The starting design was a 116-residue nanobody set against a helical face and neighbouring loops of a thiol-disulfide isomerase from the FCB group of bacteria.

Target sequence: MVLFFSVSLLGCKSTSDNLSWKENLDEALKTAQLENKTVLVNFTGSDWCIWCKRLNEEVFSKPEFAEYAEKNLVLVKIDFPREKEQTQETKFYNQQLAAQYKIEGYPTIVLLRKDGSQLGVTGYQEGGATSYVQHLQSFK

Starting nanobody: EVQLVESGGGLVQAGGSLRLSCAASGSISELDFMGWYRQAPGKQRVVVASIFNNGGTYYSNSVKGRFTISRDNAKNTVYLQMNSLKPEDTAVYYCWLLLFDRTFYWGQGTQVTVSS

Structure prediction before any mutation:
Amino acid sequence: MVLFFSVSLLGCKSTSDNLSWKENLDEALKTAQLENKTVLVNFTGSDWCIWCKRLNEEVFSKPEFAEYAEKNLVLVKIDFPREKEQTQETKFYNQQLAAQYKIEGYPTIVLLRKDGSQLGVTGYQEGGATSYVQHLQSFK
Amino acid sequence: EVQLVESGGGLVQAGGSLRLSCAASGSISELDFMGWYRQAPGKQRVVVASIFNNGGTYYSNSVKGRFTISRDNAKNTVYLQMNSLKPEDTAVYYCWLLLFDRTFYWGQGTQVTVSS
Repeated sequence: MVLFFSVSLLGCKSTSDNLSWKENLDEALKTAQLENKTVLVNFTGSDWCIWCKRLNEEVFSKPEFAEYAEKNLVLVKIDFPREKEQTQETKFYNQQLAAQYKIEGYPTIVLLRKDGSQLGVTGYQEGGATSYVQHLQSFK
Repeated sequence: EVQLVESGGGLVQAGGSLRLSCAASGSISELDFMGWYRQAPGKQRVVVASIFNNGGTYYSNSVKGRFTISRDNAKNTVYLQMNSLKPEDTAVYYCWLLLFDRTFYWGQGTQVTVSS
């Protein structure tokens, strides 16, 4: 009975669970330079924003996005929760980024080149993960 | 709708002082913070100071010790006392706020010019 190991149900396609969302843009830009990637900054309201939750469920949690992101993106999450606690230091840091990019709504997705210059700004789009990846690729 | 109006900018020599004011009016629900950011020509917007609903304050490293943020809740007004001004502080200074419903409001800006 000691040699039991559960047969994993890892066939449930948990590849999106491997995505690493950073909370620091400077660290993300360093990684993007080293790995020759684009930075995706997600300004979100994780515990209240309906369209942010839909973007996560319809795109960010999908294997099609995970596959694209692992090769092409460094992911940053900048969160403005209503209920979840944040330190004042985190709130101030997130404020700096919101001011820098003049965030006017949620979700706001900012694409940055590895040198920190802005490729584009977008938000929620209908059509699912494959369509959203094509949408992100359209920014030049 | 919330409107923000900044005042108190101007031209000052290095080492001098200015006091900025920002009055908020309109349908103001519960605030999370009020604060100041600045943008110099050709530069990124940078938050310089914030004051939170509980009275806590934060400053960017570039202004810490020289700038003081304060507020008058009865007037829905935030102030930025800027001492020991440097030419690098030259920018348009903007007031901004965040309500607890996560809505941002942005001011129109006031010019601060620090000559050497």

All structures and effects described here were predicted by computation, not measured. Residues are numbered sequentially along each chain, without an antibody scheme.

The binder's F33 in CDR1 and S50, F52 and Y58 in CDR2 covered the target helix from Q88 to Q95. Framework residues, including Q44, R45 and W106, continued along it to target A99, Q100 and K102. In CDR3, W96 lay on the helix, F104 bridged helix and loops, and R102 reached among target W48, F80, R82 and Y106.

After N54E, the binder was predicted to hold the target more tightly than the starting design did. In CDR2, N54 had only grazed target Q88, and E54 found no steady partner, so its own contacts did not explain the gain. This mutant became the parent, the design on which further mutations were made.

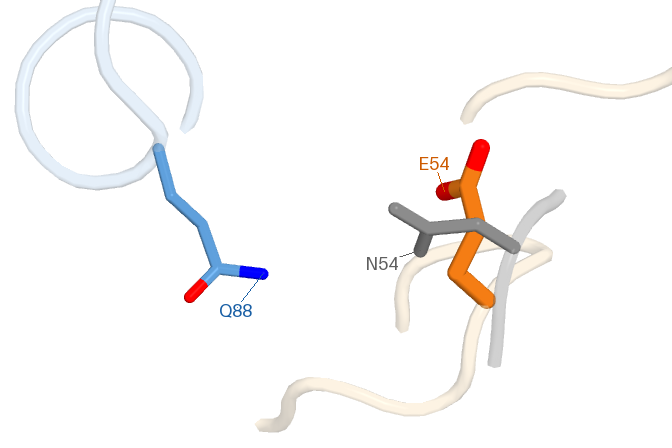
N54E beside target Q88, with the old side chain in gray, the new one in orange and the target in blue. Throughout, dashed lines are the polar contacts of just the one model drawn; a bond that most other predictions lack is treated as absent in the text.

G56L+F104D greatly diminished predicted binding. The mutant could not be placed reliably on the target. Binder G56 had skimmed target F92, while F104 had rested against target F80 and A98. A carboxylate would plausibly be costly in that nonpolar site, although the added bulk at 56 may have contributed.

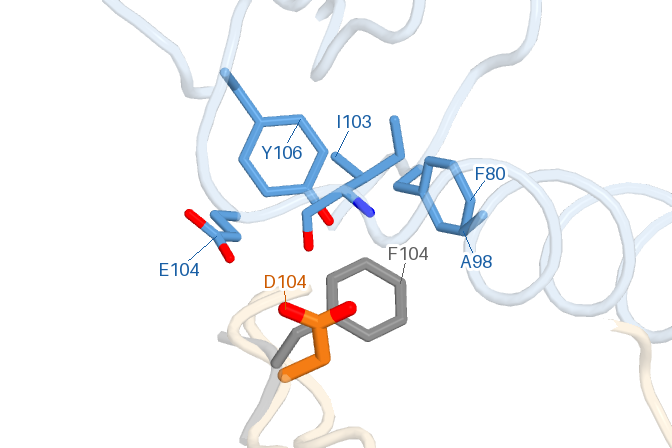
F104D laid onto the parent's pose, among target F80, A98, I103 and Y106.

F33H+R102N was, by prediction, a much worse binder. In the parent, F33 had touched target K91, F92 and Q95, and R102 had lain against target W48, F80 and Y106. No dependable binding geometry emerged, leaving no new contacts to interpret.

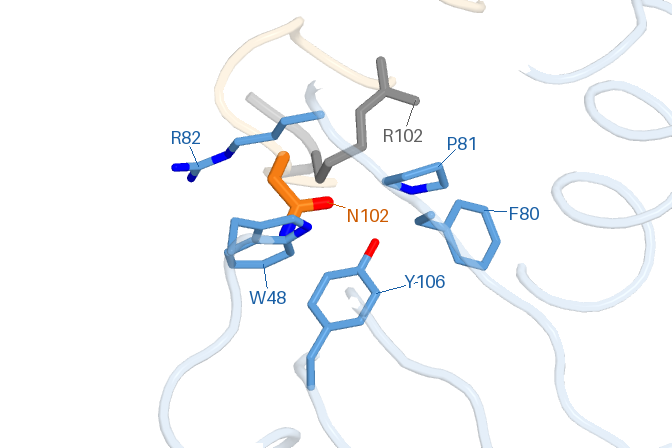
R102N laid onto the parent's pose, near target W48, F80 and Y106.

G56D+R102S was expected to weaken binding. D56 made no lasting contact, and the binder shifted. S102 formed backbone hydrogen bonds with target G105 and Y106 but lacked arginine's contacts with W48 and F80, perhaps an unfavorable exchange.

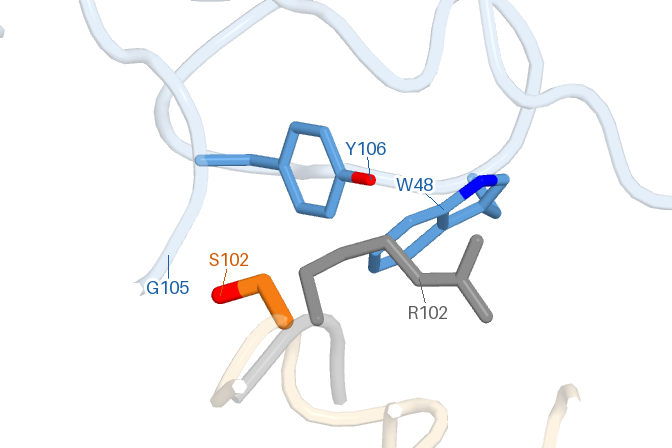
R102S near target W48, G105 and Y106, with the parent laid onto the new pose.

With Y58F+R102Y, predicted binding went down. Removing the hydroxyl at CDR2 position 58 removed a hydrogen bond to target Q96, and the ring lay against Q88, E89 and F92. Y102 kept target W48 and Y106 but traded F80 for R82. Either mutation could have been responsible.

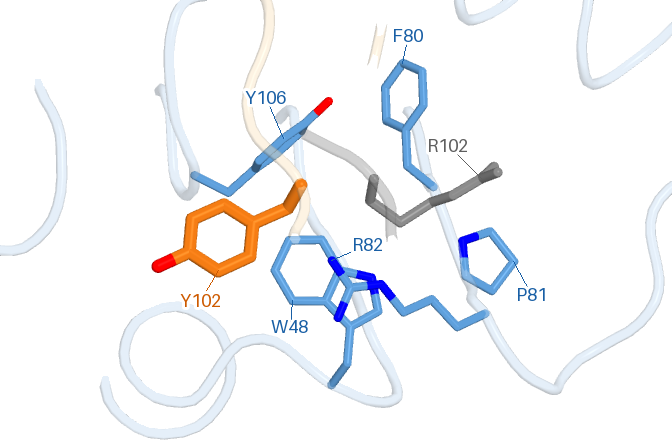
R102Y among target W48, F80, R82 and Y106.

After F33A+R102A, the modelled grip was tighter than the parent's. A33 only brushed target Q95, while A102 retained contact with target W48 and Y106, including a backbone hydrogen bond that needs no long side chain. Framework Y37 and R45 regained target A99, and V47 regained F92, suggesting that less bulk let the binder settle differently. Both mutations were carried forward.

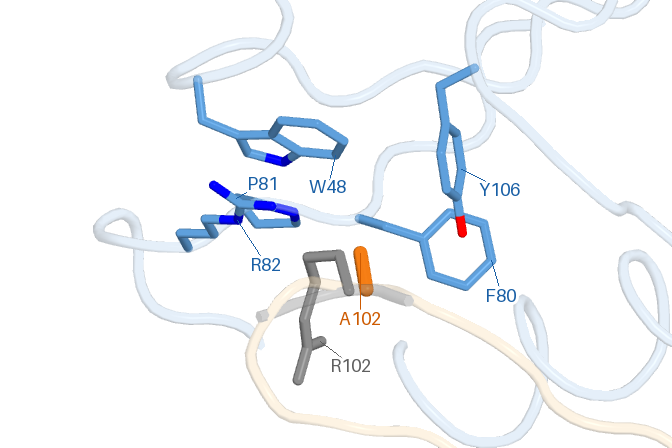
R102A among target W48, F80, R82 and Y106.

Y58M, examined alone, enhanced predicted binding. Methionine touched the same target residues as tyrosine had in this parent: Q88, E89 and F92. Its flexible, nonpolar chain may have followed the helix surface better than a rigid ring. The mutation was kept.

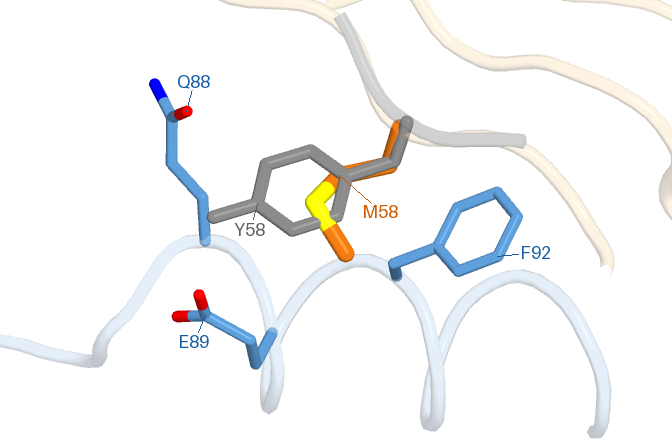
Y58M beside target Q88, E89 and F92.

W96N+F100Q was computed to be a far poorer binder. In CDR3, N96 lost tryptophan's contact with target Q95, and Q100 scarcely reached target R82, where phenylalanine had rested. Framework R45 also lost two hydrogen bonds, so the effect of removing the two rings apparently spread along the interface.

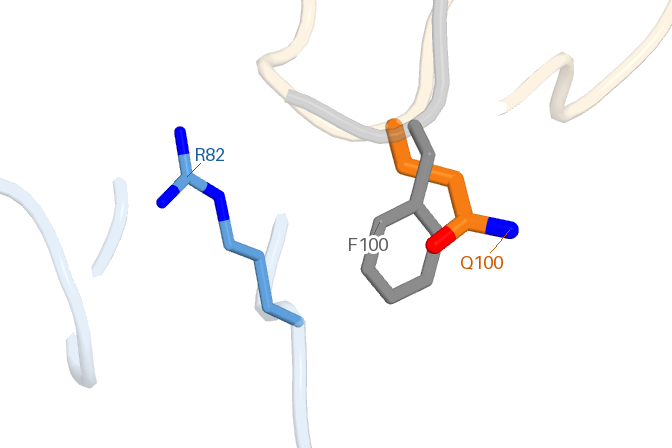
Binder mutation F100Q beside target R82.

F104M was expected to weaken binding severely. The ring had fitted against target F80, Q95 and A98, whereas methionine only grazed A98 and I103. Binder R45 and A102 lost hydrogen bonds as well. This single mutation suggested that hydrophobicity alone was insufficient here, and that the ring's size and shape mattered.

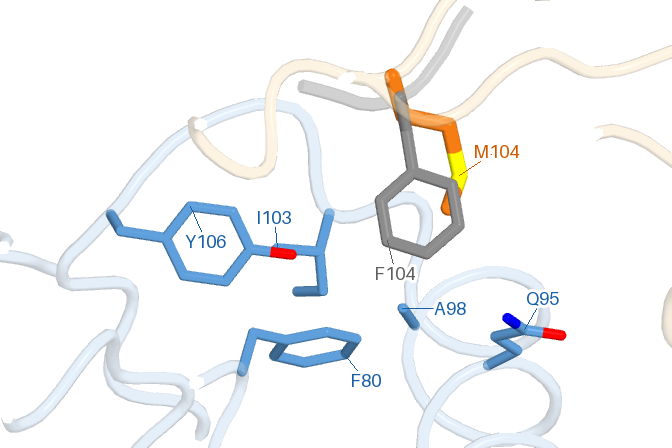
F104M among target F80, Q95, A98 and I103.

With W96N+D101W, predicted binding fell steeply. W101 lay against target W48 and R82 but gave up the backbone hydrogen bond to R82. N96 again lost target Q95, and binder R45 lost the same contacts as in the earlier W96N mutant. The repetition implicated the shared mutation without isolating it.

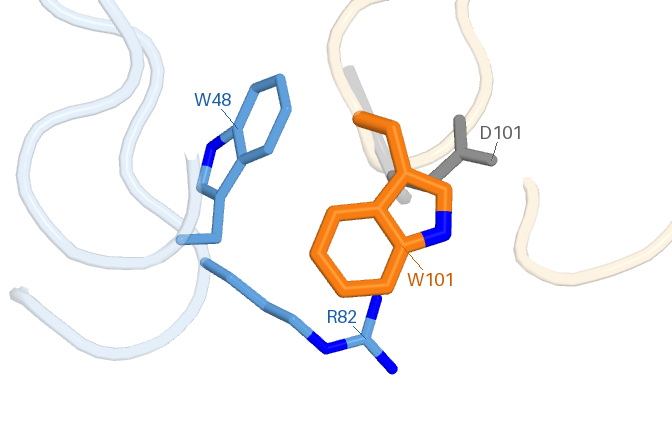
D101W beside target W48 and R82.

After M58Y+A102S, the binder was predicted to hold on far more loosely than the parent. Both positions kept their neighbours and added hydrogen bonds, Y58 to the backbone of target E89 and S102 to that of F80, while binder F104 lost target Q95. The contacts explained so large a drop poorly, though the return to tyrosine undid an earlier gain.

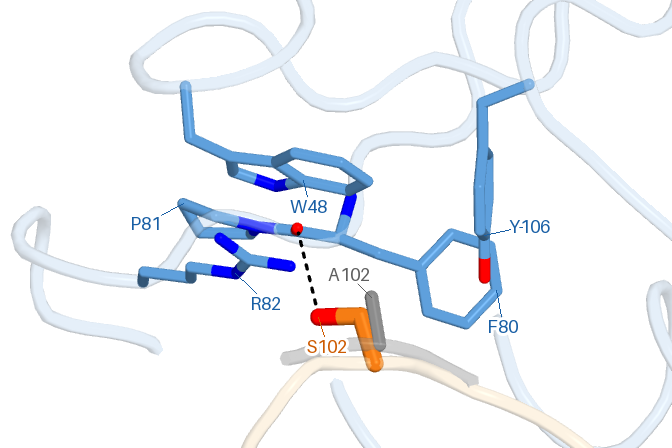
A102S among target W48, F80 and Y106.

F100D+A102R enhanced computed binding. The restored arginine spread across target W48, F80, R82 and Y106 and hydrogen-bonded to the backbone of P81. Its long chain and flat, cationic tip are well suited to aromatic surfaces edged with carbonyls. D100 had little contact with target R82, though its opposite charge may have helped. The pair entered the parent together, so their contributions were not separable.

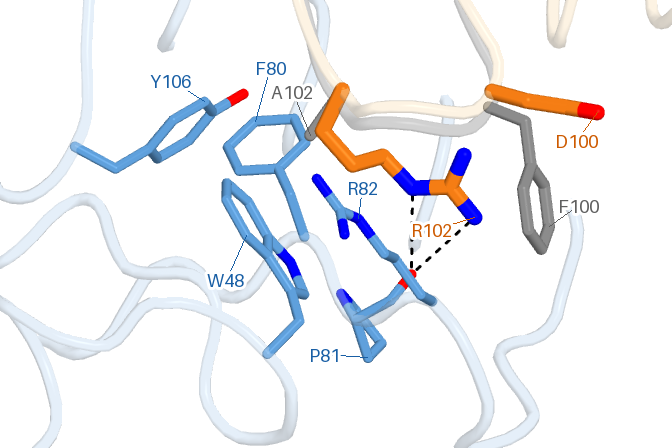
F100D+A102R near target W48, F80, P81, R82 and Y106.

D101Y+R102L gave a much weaker binder in the prediction. Y101 exchanged the backbone bond to target R82 for contacts with F80 and P81. L102 kept the three aromatic neighbours but lost target R82 and the bond to P81. The binder shifted and shed framework contacts with target A99 and Q100, which may have outweighed any local gain.

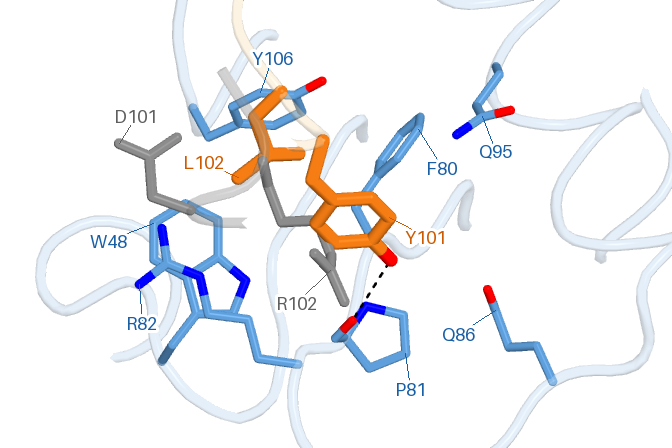
D101Y+R102L near target W48, F80, P81, R82 and Y106.

S50I+F52L was expected to leave binding about as it was. I50 replaced a hydrogen bond to target Q95 with packing, and L52 kept target Q88 and K91 while adding F92. Gains and losses here and in the framework seemed to balance, and the parent was retained.

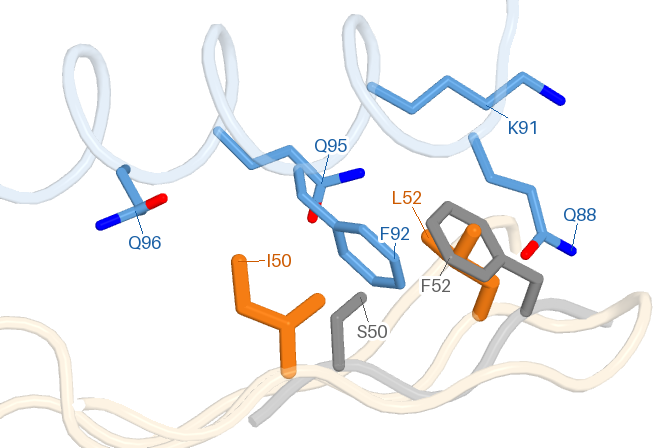
S50I+F52L beside target Q88, K91, F92 and Q95.

With E54D+R102S, modelled binding declined. In this parent, E54 formed a salt bridge with target K91; the shorter aspartate hydrogen-bonded to Q88 instead. S102 bonded to the backbone of target F80 but lost R82 and P81. Reduced reach at either position could have accounted for the decline.

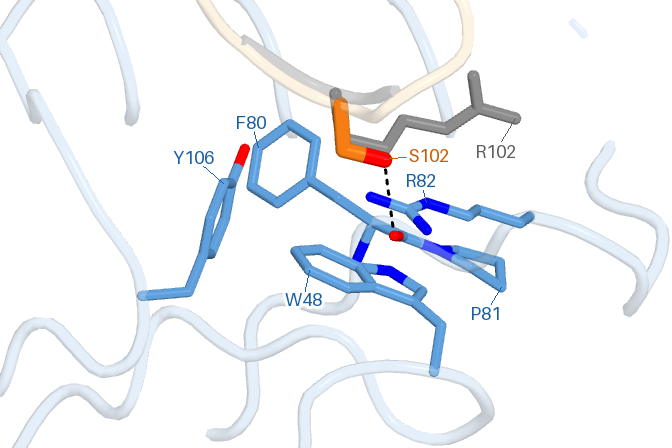
R102S among target W48, F80, P81, R82 and Y106.

After E54Q+R102E, the predicted hold was much looser than the parent's. Neutral Q54 lost the salt bridge to target K91. E102 stayed against the aromatic residues but lost target R82 and the bond to P81, whose carbonyl needs a donor that a carboxylate lacks. Both changes in charge may have contributed.

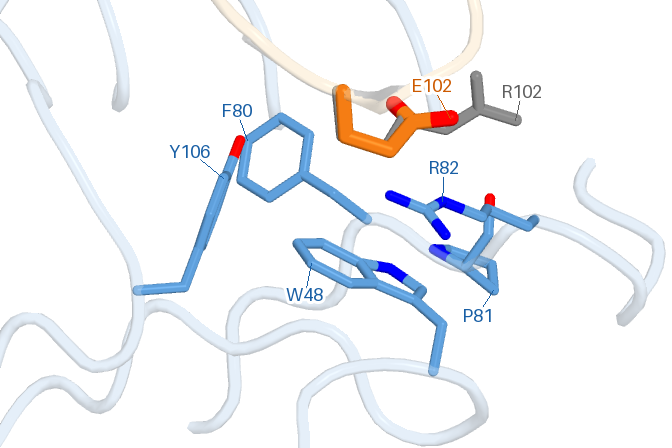
R102E among target W48, F80, P81, R82 and Y106.

M58R+D101W sharply diminished predicted binding. R58 kept target F92 but left Q88 and E89 for Q96, while W101 met target Q95 and lost the backbone bond to R82. The whole binder moved, giving up framework contacts with target A99 and Q100, possibly to accommodate the larger side chains.

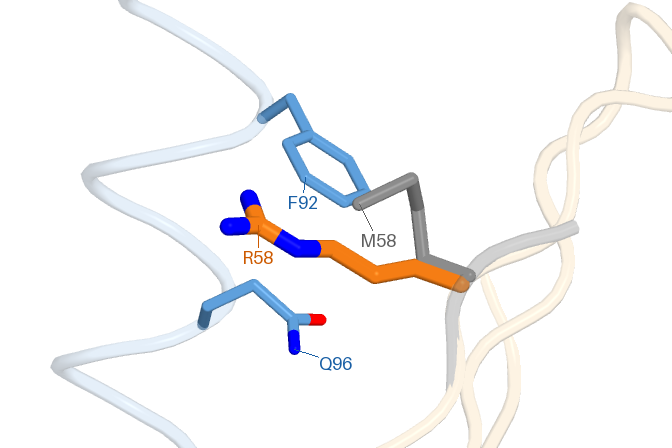
M58R beside target F92 and Q96, with the parent laid onto the new pose.

A33L+W96Q was computed to be a far weaker binder. L33 gained contact with target Q95, which the glutamine at binder position 96 hardly reached, and binder R45 lost target A99, Q100 and K102. As in both W96N mutants, removal of tryptophan coincided with a loosened R45, suggesting that the large ring helped seat the framework.

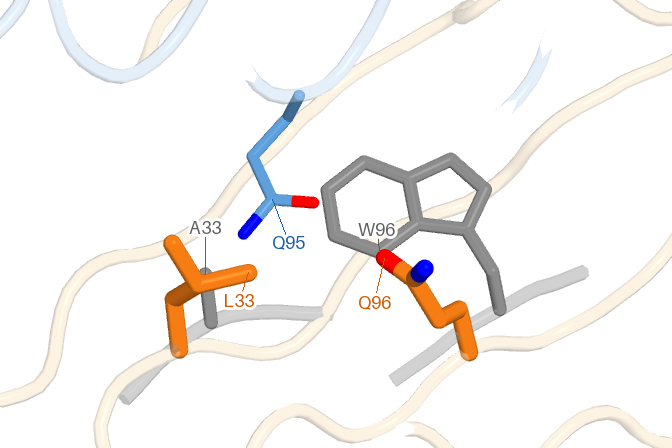
A33L+W96Q beside target Q95.

The best design of the series carried F33A+N54E+Y58M+F100D, with arginine back at 102. It was predicted to bind far better than the starting design, through a confidently modelled interface.

Final nanobody: EVQLVESGGGLVQAGGSLRLSCAASGSISELDAMGWYRQAPGKQRVVVASIFNEGGTMYSNSVKGRFTISRDNAKNTVYLQMNSLKPEDTAVYYCWLLLDDRTFYWGQGTQVTVSS

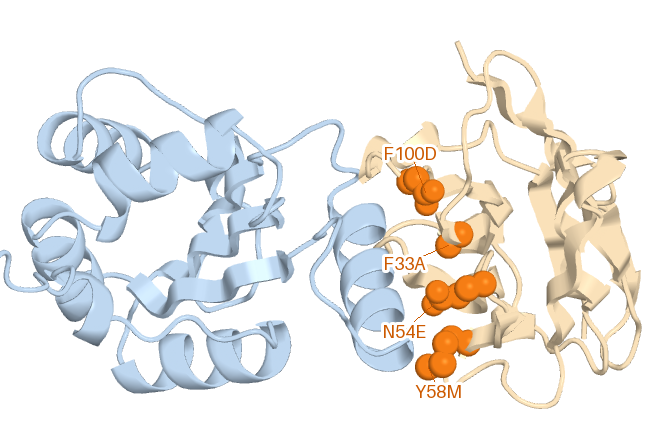
The final complex, with the target in pale blue, the binder in pale orange and the side chains that differ from the start as orange spheres.

The predictions favored a binder that engaged the target's helix and loops together. In CDR3, they called for phenylalanine at 104 against target F80 and A98 and, on evidence from paired mutations, tryptophan at 96 against target Q95. Arginine at 102 covered the aromatic loop residues most fully, although alanine also featured in an improved mutant, and D101 supplied a backbone bond to target R82. Along the helix, the preferred binder had methionine at 58 over target F92, glutamate at 54 within reach of target K91, and a small residue at 33; positions 50 and 52 tolerated an aliphatic pair.

The predictions disfavored removing the rings at 96 or 104, as well as mutants carrying a bulky aromatic at 101 or an acid at 102. Many of the largest predicted losses also disturbed framework R45 near target A99 and Q100, and extra local contacts, even hydrogen bonds, were no assurance of better predicted binding.